Swap by swap on a minibinder for a bacterial DUF3467 protein

The target is a bacterial DUF3467 domain-containing protein.

Target sequence: MTTRQNQQDESAAWDLYADQFMVTITPFGANLSFAVREAHPGGVGRAPQARHLGTIRVSQEHLKVMVAILLRQIKQYERQAGVSAPVSLEVLNQLGISPEDWEQLWK

Starting binder: GGAGVRQYVVAVLGDDYFIIRAFISEDAESGFAFAFKVIEELKEQAEEEAEEAEETGDEAFKRKAEAFKEGIAALEKRVRELKEEVEEEENQ

All structures here are computational predictions, and each outcome is calculated from the modelled interface rather than measured.

Design 1. The starting binder takes E41→A, E49→F and F68→E. In helix 1, E41 hydrogen-bonds to target H52 and T55, and E49 rests on target F28; F68, in helix 2, packs against target T26, P27 and F28. Scoring suggests much poorer binding, and the start remains the running best. The model cannot place this binder reliably, so there are no new contacts to read. Removing hydrogen bonds while putting a charge against a largely nonpolar loop is a plausible cause.

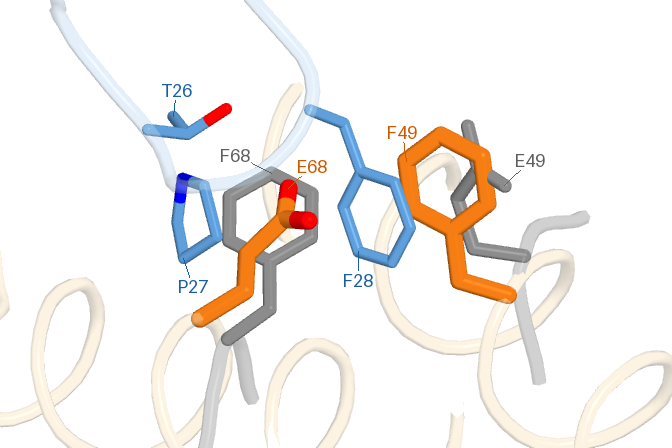
Binder swaps F68→E and E49→F beside target T26, P27 and F28, with old side chains gray, new ones orange and target residues blue. In every panel, a dashed line is a polar contact in that particular model; some don't hold up in repeat predictions, and the text doesn't count them.

Design 2. The swaps are V5→L, R21→A and I24→T. Loop residue V5 has no consistent partner; on strand 2, R21 lies against target M22 and I24 grazes target D19, Q20 and F21. Predicted affinity is higher, and this becomes the running best. L5 just reaches target V91, A21 packs on target T24, and binder T24 stays in light contact. Binder I20 gains a backbone hydrogen bond with target I25, so shedding the bulky arginine may let the two strands pair more closely, though no swap is tested alone.

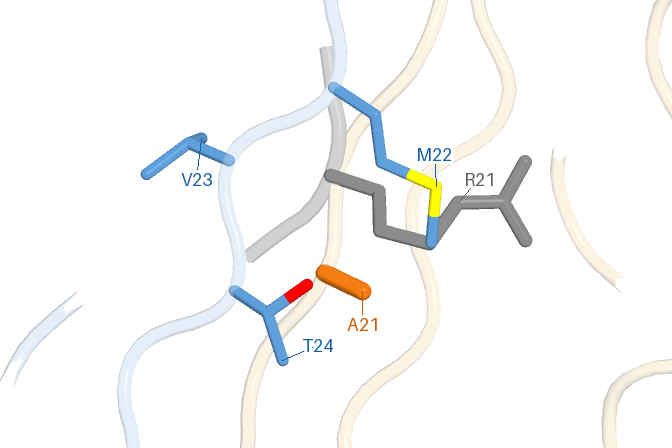
Binder R21→A with target M22, V23 and T24.

Design 3. E41→Q, L42→G and E49→D all fall in helix 1, where E41 bonds to target H52 and T55, L42 covers target T24 and E49 meets target F28. In the model, the swaps make the binder far less sticky, and design 2 stays. No dependable binding arrangement emerges. Glycine removes a hydrophobic side chain and tends to destabilize helices, which may contribute.

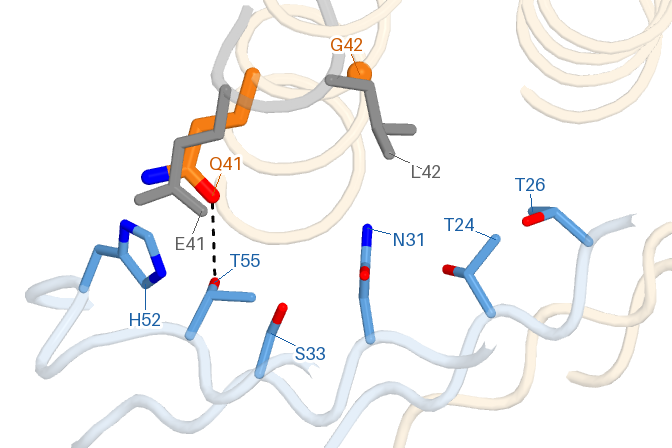
Binder E41→Q and L42→G near target T24, T26, N31, S33, H52 and T55.

Design 4. The binder takes Q7→L, D27→T, L42→R and A65→L. Q7, on strand 1, packs on target L95, and L42 on target T24; loop residue D27 brushes target P48, and A65 in helix 2 brushes target F28. Compared with the running best, this set is predicted to reduce affinity and is dropped. L7 and L65 keep the old contacts, while T27 has no regular partner. R42 shifts to target N31, close to target R57, and binder Q45 loses its hydrogen bond to that asparagine. Repulsion between the arginines is a likely cost.

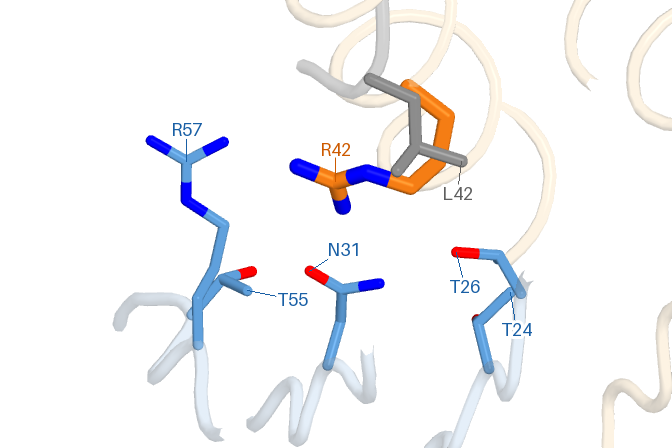
Binder L42→R with target T24, T26, N31, T55 and R57.

Design 5. The swaps are Y17→A, E41→D and E49→K. Y17 sits in a loop without a stable target contact, E41 bonds to target H52 and T55, and E49 leans on target F28. Modelling suggests the binder retains about the same affinity, so design 2 stays. A17 is still uninvolved, and the shorter D41 only grazes its partners. K49 still packs on target F28, suggesting that this contact uses the side chain's carbon stem more than its charge. The salt bridge from binder E48 to target R57 disappears without evident net cost.

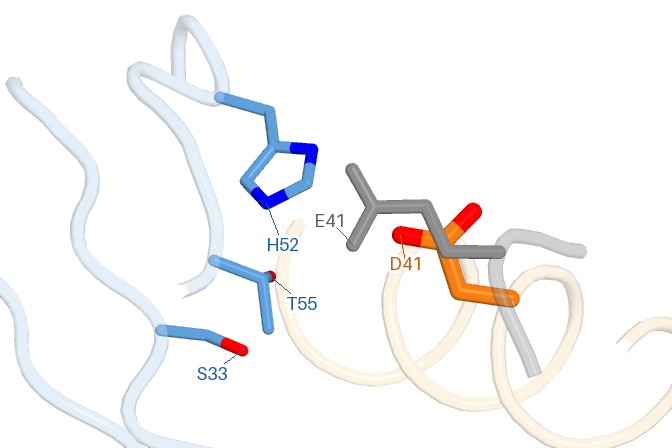
Binder E41→D with target S33, H52 and T55.

Design 6. I19→L, A35→M and E49→V alter residues that pack on target T26, M22 and F28, respectively, the first from strand 2 and the others from helix 1. The swaps reduce predicted affinity and are not kept. L19 leaves target T26 and only skims target T24 and I25, while M35 and V49 keep their partners. The contacts explain little, although methionine may crowd a spot suited to alanine, and valine is a poorer helix former than glutamate.

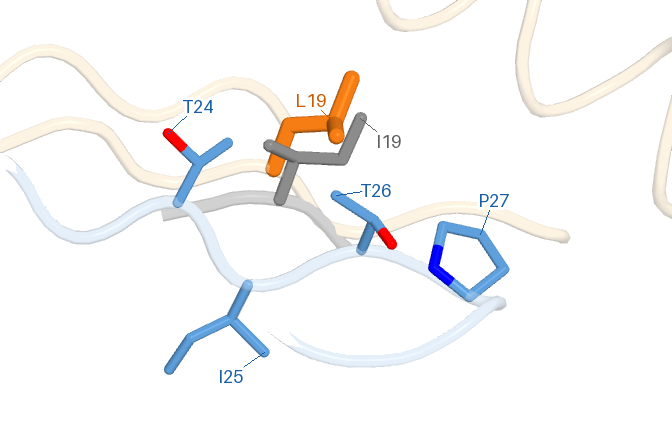
Binder I19→L with target T24, I25, T26 and P27.

Design 7. The binder takes Q7→A, E26→Q and K37→Q. Q7 packs on target L95, loop residue E26 forms a salt bridge with target R37, and K37 in helix 1 hardly reaches target H52. Scoring suggests better binding, making this the running best. A7 keeps the leucine contact and adds a backbone hydrogen bond to target Q94, and Q37 bonds to the backbone of target A50. Q26 gives up the salt bridge, but binder D27 takes it over, and binder S25 bonds to target Q20. The gain probably reflects this wider polar network.

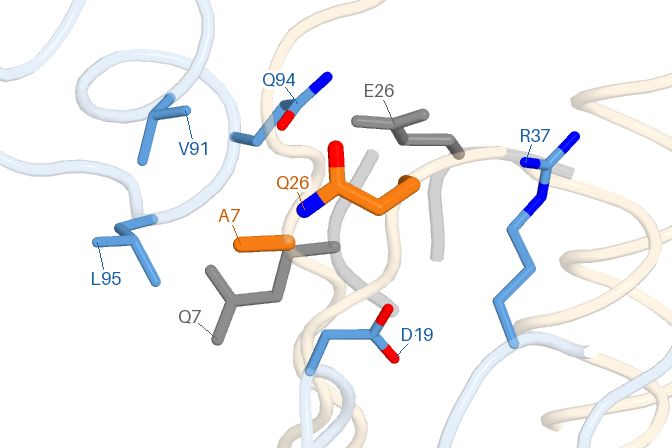
Binder Q7→A and E26→Q with target D19, R37, V91, Q94 and L95.

Design 8. The swaps are D27→N, Q37→L and E49→D. D27 pairs with target R37, Q37 bonds to the backbone of target A50, and E49 packs on target F28. Predicted affinity is far lower, and design 7 stays. All three contacts fade to light touches, and the bridge from binder E48 to target R57 goes too. Asparagine lacks the charge, leucine's side chain cannot hydrogen-bond, and aspartate has a shorter stem, so each may share the blame.

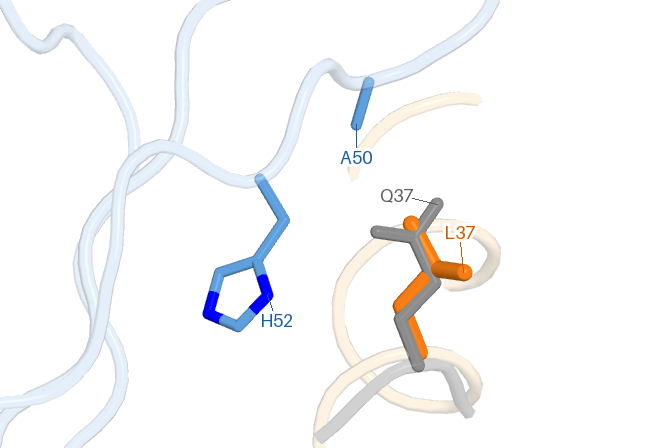
Binder Q37→L with target A50 and H52.

Design 9. The binder takes R6→P, G31→P, E41→F and F68→L. R6 on strand 1 grazes target Q94, and G31 in helix 1 grazes target Q20; E41 bonds to target T55, and F68 covers target T26 and F28. The modelled binder becomes much less sticky, and the swaps are discarded. The prolines keep their light contacts and L68 its partners, while F41 packs on target H52 and T55 without a hydrogen bond. Binder A7 loses its backbone bond to target Q94, and binder A21 and F34 each lose packing. The prolines may distort the strand and helix.

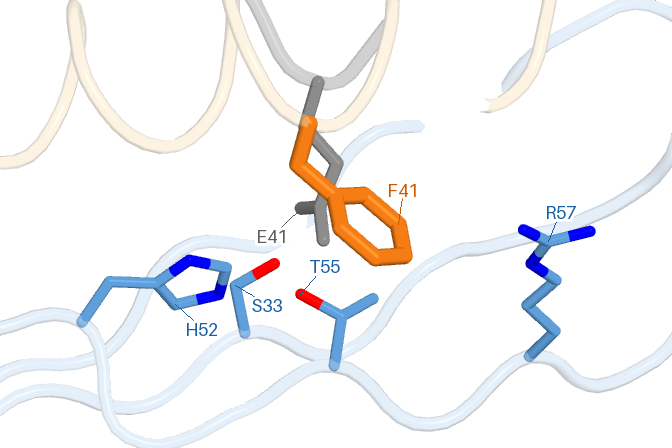
Binder E41→F with target S33, H52, T55 and R57.

Design 10. S30→D, E41→N and E49→Q run along helix 1. S30 bonds to target Q20 and touches target Q49, E41 bonds to target T55, and E49 meets target F28. Relative to the running best, they are predicted to reduce affinity, so design 7 stays. D30 forms a salt bridge with target R37, N41 scarcely reaches target T55, and Q49 of the binder keeps its packing. Binder T24 and S25 lose hydrogen bonds to target F21 and Q20. The new bridge apparently does not repay the disturbance along the target's strand.

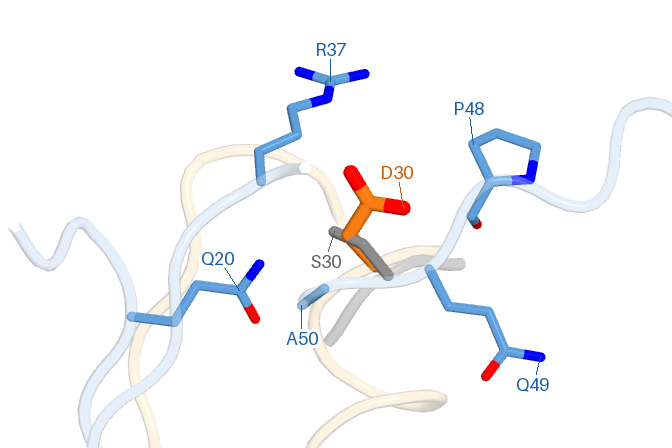
Binder S30→D with target Q20, R37, P48, Q49 and A50.

Design 11. The swaps are L5→V, E48→D and A65→M. L5 now packs on target V91, E48 in helix 1 pairs with target R57, and A65 brushes target F28. Modelling suggests a large loss of affinity, and none is kept. V5 makes only marginal contact, and D48 has no lasting partner. M65 packs on target F28, but binder E49 loses that ring, and binder A21 loses target T24. Since design 5 tolerates losing the same salt bridge, shorter reach at position 5 or crowding at 65 probably contributes.

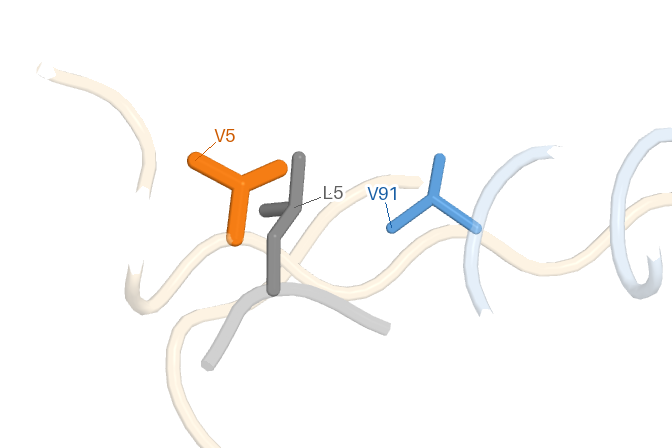
Binder L5→V with target V91.

Design 12. Helix 1 takes E29→V, S30→V and F34→I. E29 skims target P48, and S30 bonds to target Q20. Binder F34 lies across target Q20, F21, M22, S33, F34, A35 and H52. The swaps lower predicted affinity, leaving design 7 in place. V29 has no consistent contact, V30 trades its hydrogen bond for packing on target P48 and A50, and I34 packs only on target A35, A50 and H52. Binder R6 gains a salt bridge as binder D27 loses one. Isoleucine probably cannot cover the sheet as the flat ring does.

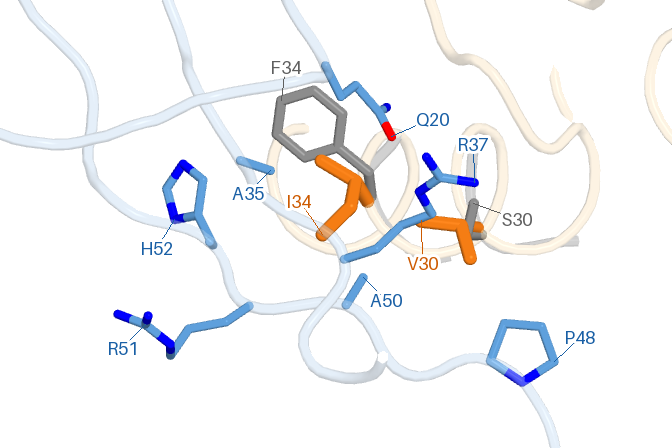
Binder F34→I and S30→V with target Q20, A35, R37, P48, A50, R51 and H52.

Design 13. The swaps are I19→L, T24→I and Q37→S. I19 lightly touches target T24 and I25, binder T24 hydrogen-bonds to the backbone of target F21, and Q37 to that of target A50. Scoring suggests essentially unchanged binding, and design 7 stays. L19 remains peripheral, I24 keeps the backbone-to-backbone bond, and S37 bonds to target H52 instead. Small gains and losses occur elsewhere, including another break in the bridge to target R57. Strand pairing seems not to need threonine here, and serine may be polar enough for position 37.

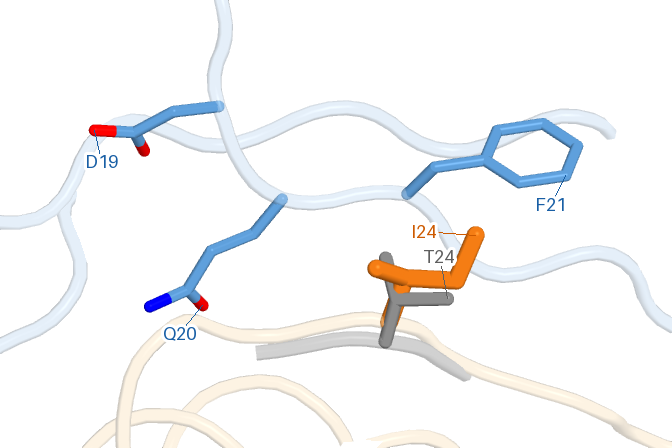
Binder T24→I with target D19, Q20 and F21.

Design 14. The binder takes Y17→L, E29→A and F68→H. Y17 has no regular partner, E29 skims target P48, and F68 packs on target T26 and F28. Predicted affinity is lower, so the set is dropped. L17 reaches target P27, A29 and H68 keep the old contacts, and binder S25 loses its bond to target Q20. With several contacts gained elsewhere, the cause is unclear; histidine may be too polar for the surface around target F28.

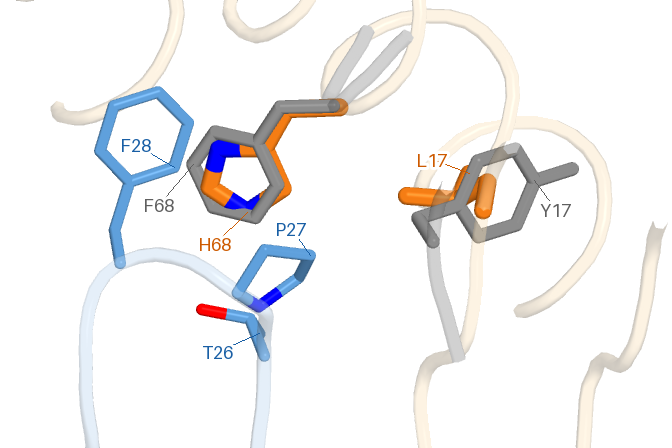
Binder F68→H and Y17→L with target T26, P27 and F28.

Design 15. The swaps are I19→Y, T24→M and F34→N. I19 grazes target T24 and I25, binder T24 pairs with target F21, and binder F34 spans the sheet around target M22. In the model the binder turns less sticky, and design 7 stays. Y19 packs on target T26 and P27, and M24 preserves the backbone pairing, but N34 packs only on target A35 and A50. As in design 12, losing the broad aromatic contact is the likeliest cost.

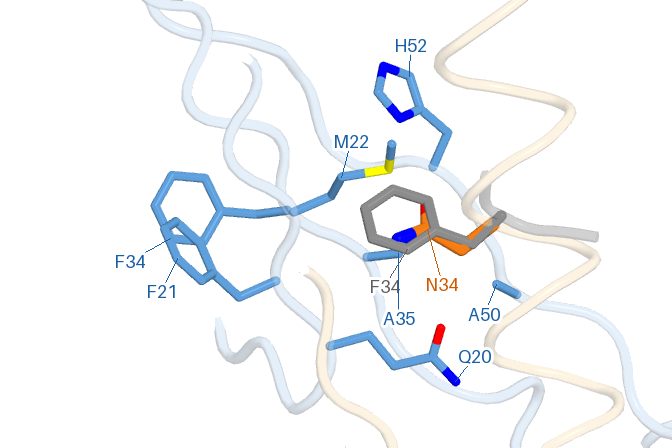
Binder F34→N with target Q20, F21, M22, F34, A35, A50 and H52.

Design 16. The binder takes R6→K, F18→I, A33→Q and T56→S. R6 brushes target Q94, and F18 on strand 2 brushes target I25, T26 and P27; A33 and T56, in helix 1, have no stable partners. The set is predicted to enhance affinity and becomes the running best. K6 and I18 remain marginal, and S56 stays uninvolved. Q33 packs on target Q49 and hydrogen-bonds to the backbone of target A50. Its long polar side chain is the most plausible source of the gain, though it is not tested alone.

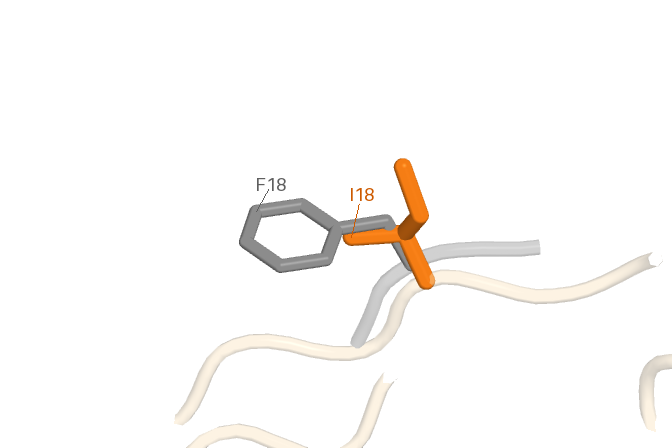
Binder F18→I, with no target residue near enough to be drawn.

Design 17. The swaps are F34→L, L42→I and K64→E. Binder F34 covers the sheet, L42 packs on target T24, and K64 in helix 2 lies against target P27 and F28 while bonding to the proline's backbone. Modelling suggests the binder loses much of its affinity, and design 16 stays. L34 packs only on target Q20, F21 and A35, I42 keeps its partner, and E64 hardly touches target F28. Binder Q37 also loses a bond to the backbone of target H52. Leucine covers less surface and glutamate cannot donate lysine's hydrogen bond, so both probably hurt.

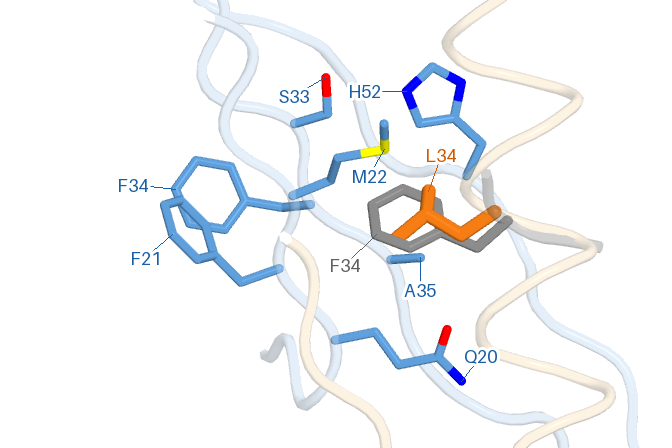
Binder F34→L with target Q20, F21, M22, S33, F34, A35 and H52.

The overall best is design 16, which carries the swaps from designs 2, 7 and 16. It has a confidently modelled interface and is predicted to bind far better than the start.

Final binder: GGAGLKAYVVAVLGDDYIIIAAFTSQDAESGFQFAFQVIEELKEQAEEEAEEAEESGDEAFKRKAEAFKEGIAALEKRVRELKEEVEEEENQ

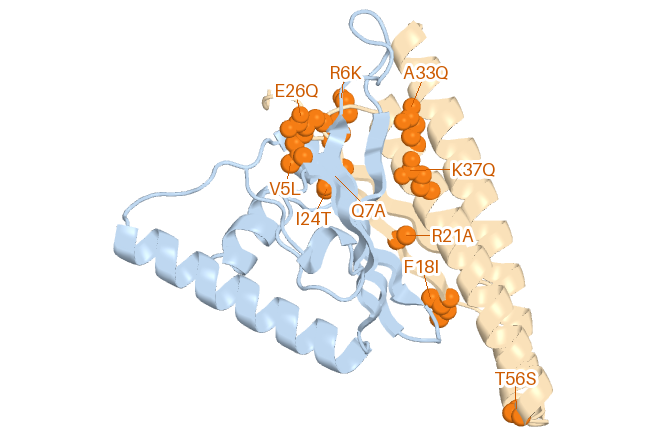
The whole final complex, with the target pale blue, the binder pale orange and side chains that differ from the start as orange spheres.

Because the swaps come in groups, preferences at single positions are inferences. The predictions favor a binder that extends the target's sheet, with the backbones of binder I20, A22 and T24 pairing with target I25, V23 and F21, and a small residue at binder position 21. Over that sheet they favor phenylalanine at binder 34, alanine at 35 and leucine at 42. Around target P27 and F28, they favor binder F61, K64 and F68, with a long side chain such as glutamate or lysine at 49. Binder L5, A7 and V9 supply nonpolar packing against target V91 and L95.

Among the binder's polar positions, the predictions favor hydrogen-bonding side chains at 25 and 30 for target Q20, glutamine at 33 and glutamine or serine at 37 for target A50 and H52, and acids at 27 and 41 facing target R37 and T55. The salt bridge to target R57 appears more dispensable. They disfavor replacing the rings at binder 34 or 68, arginine or glycine at 42, glutamate at 64, aspartate at 49, bulk at 65, and prolines within the contacting strand or helix.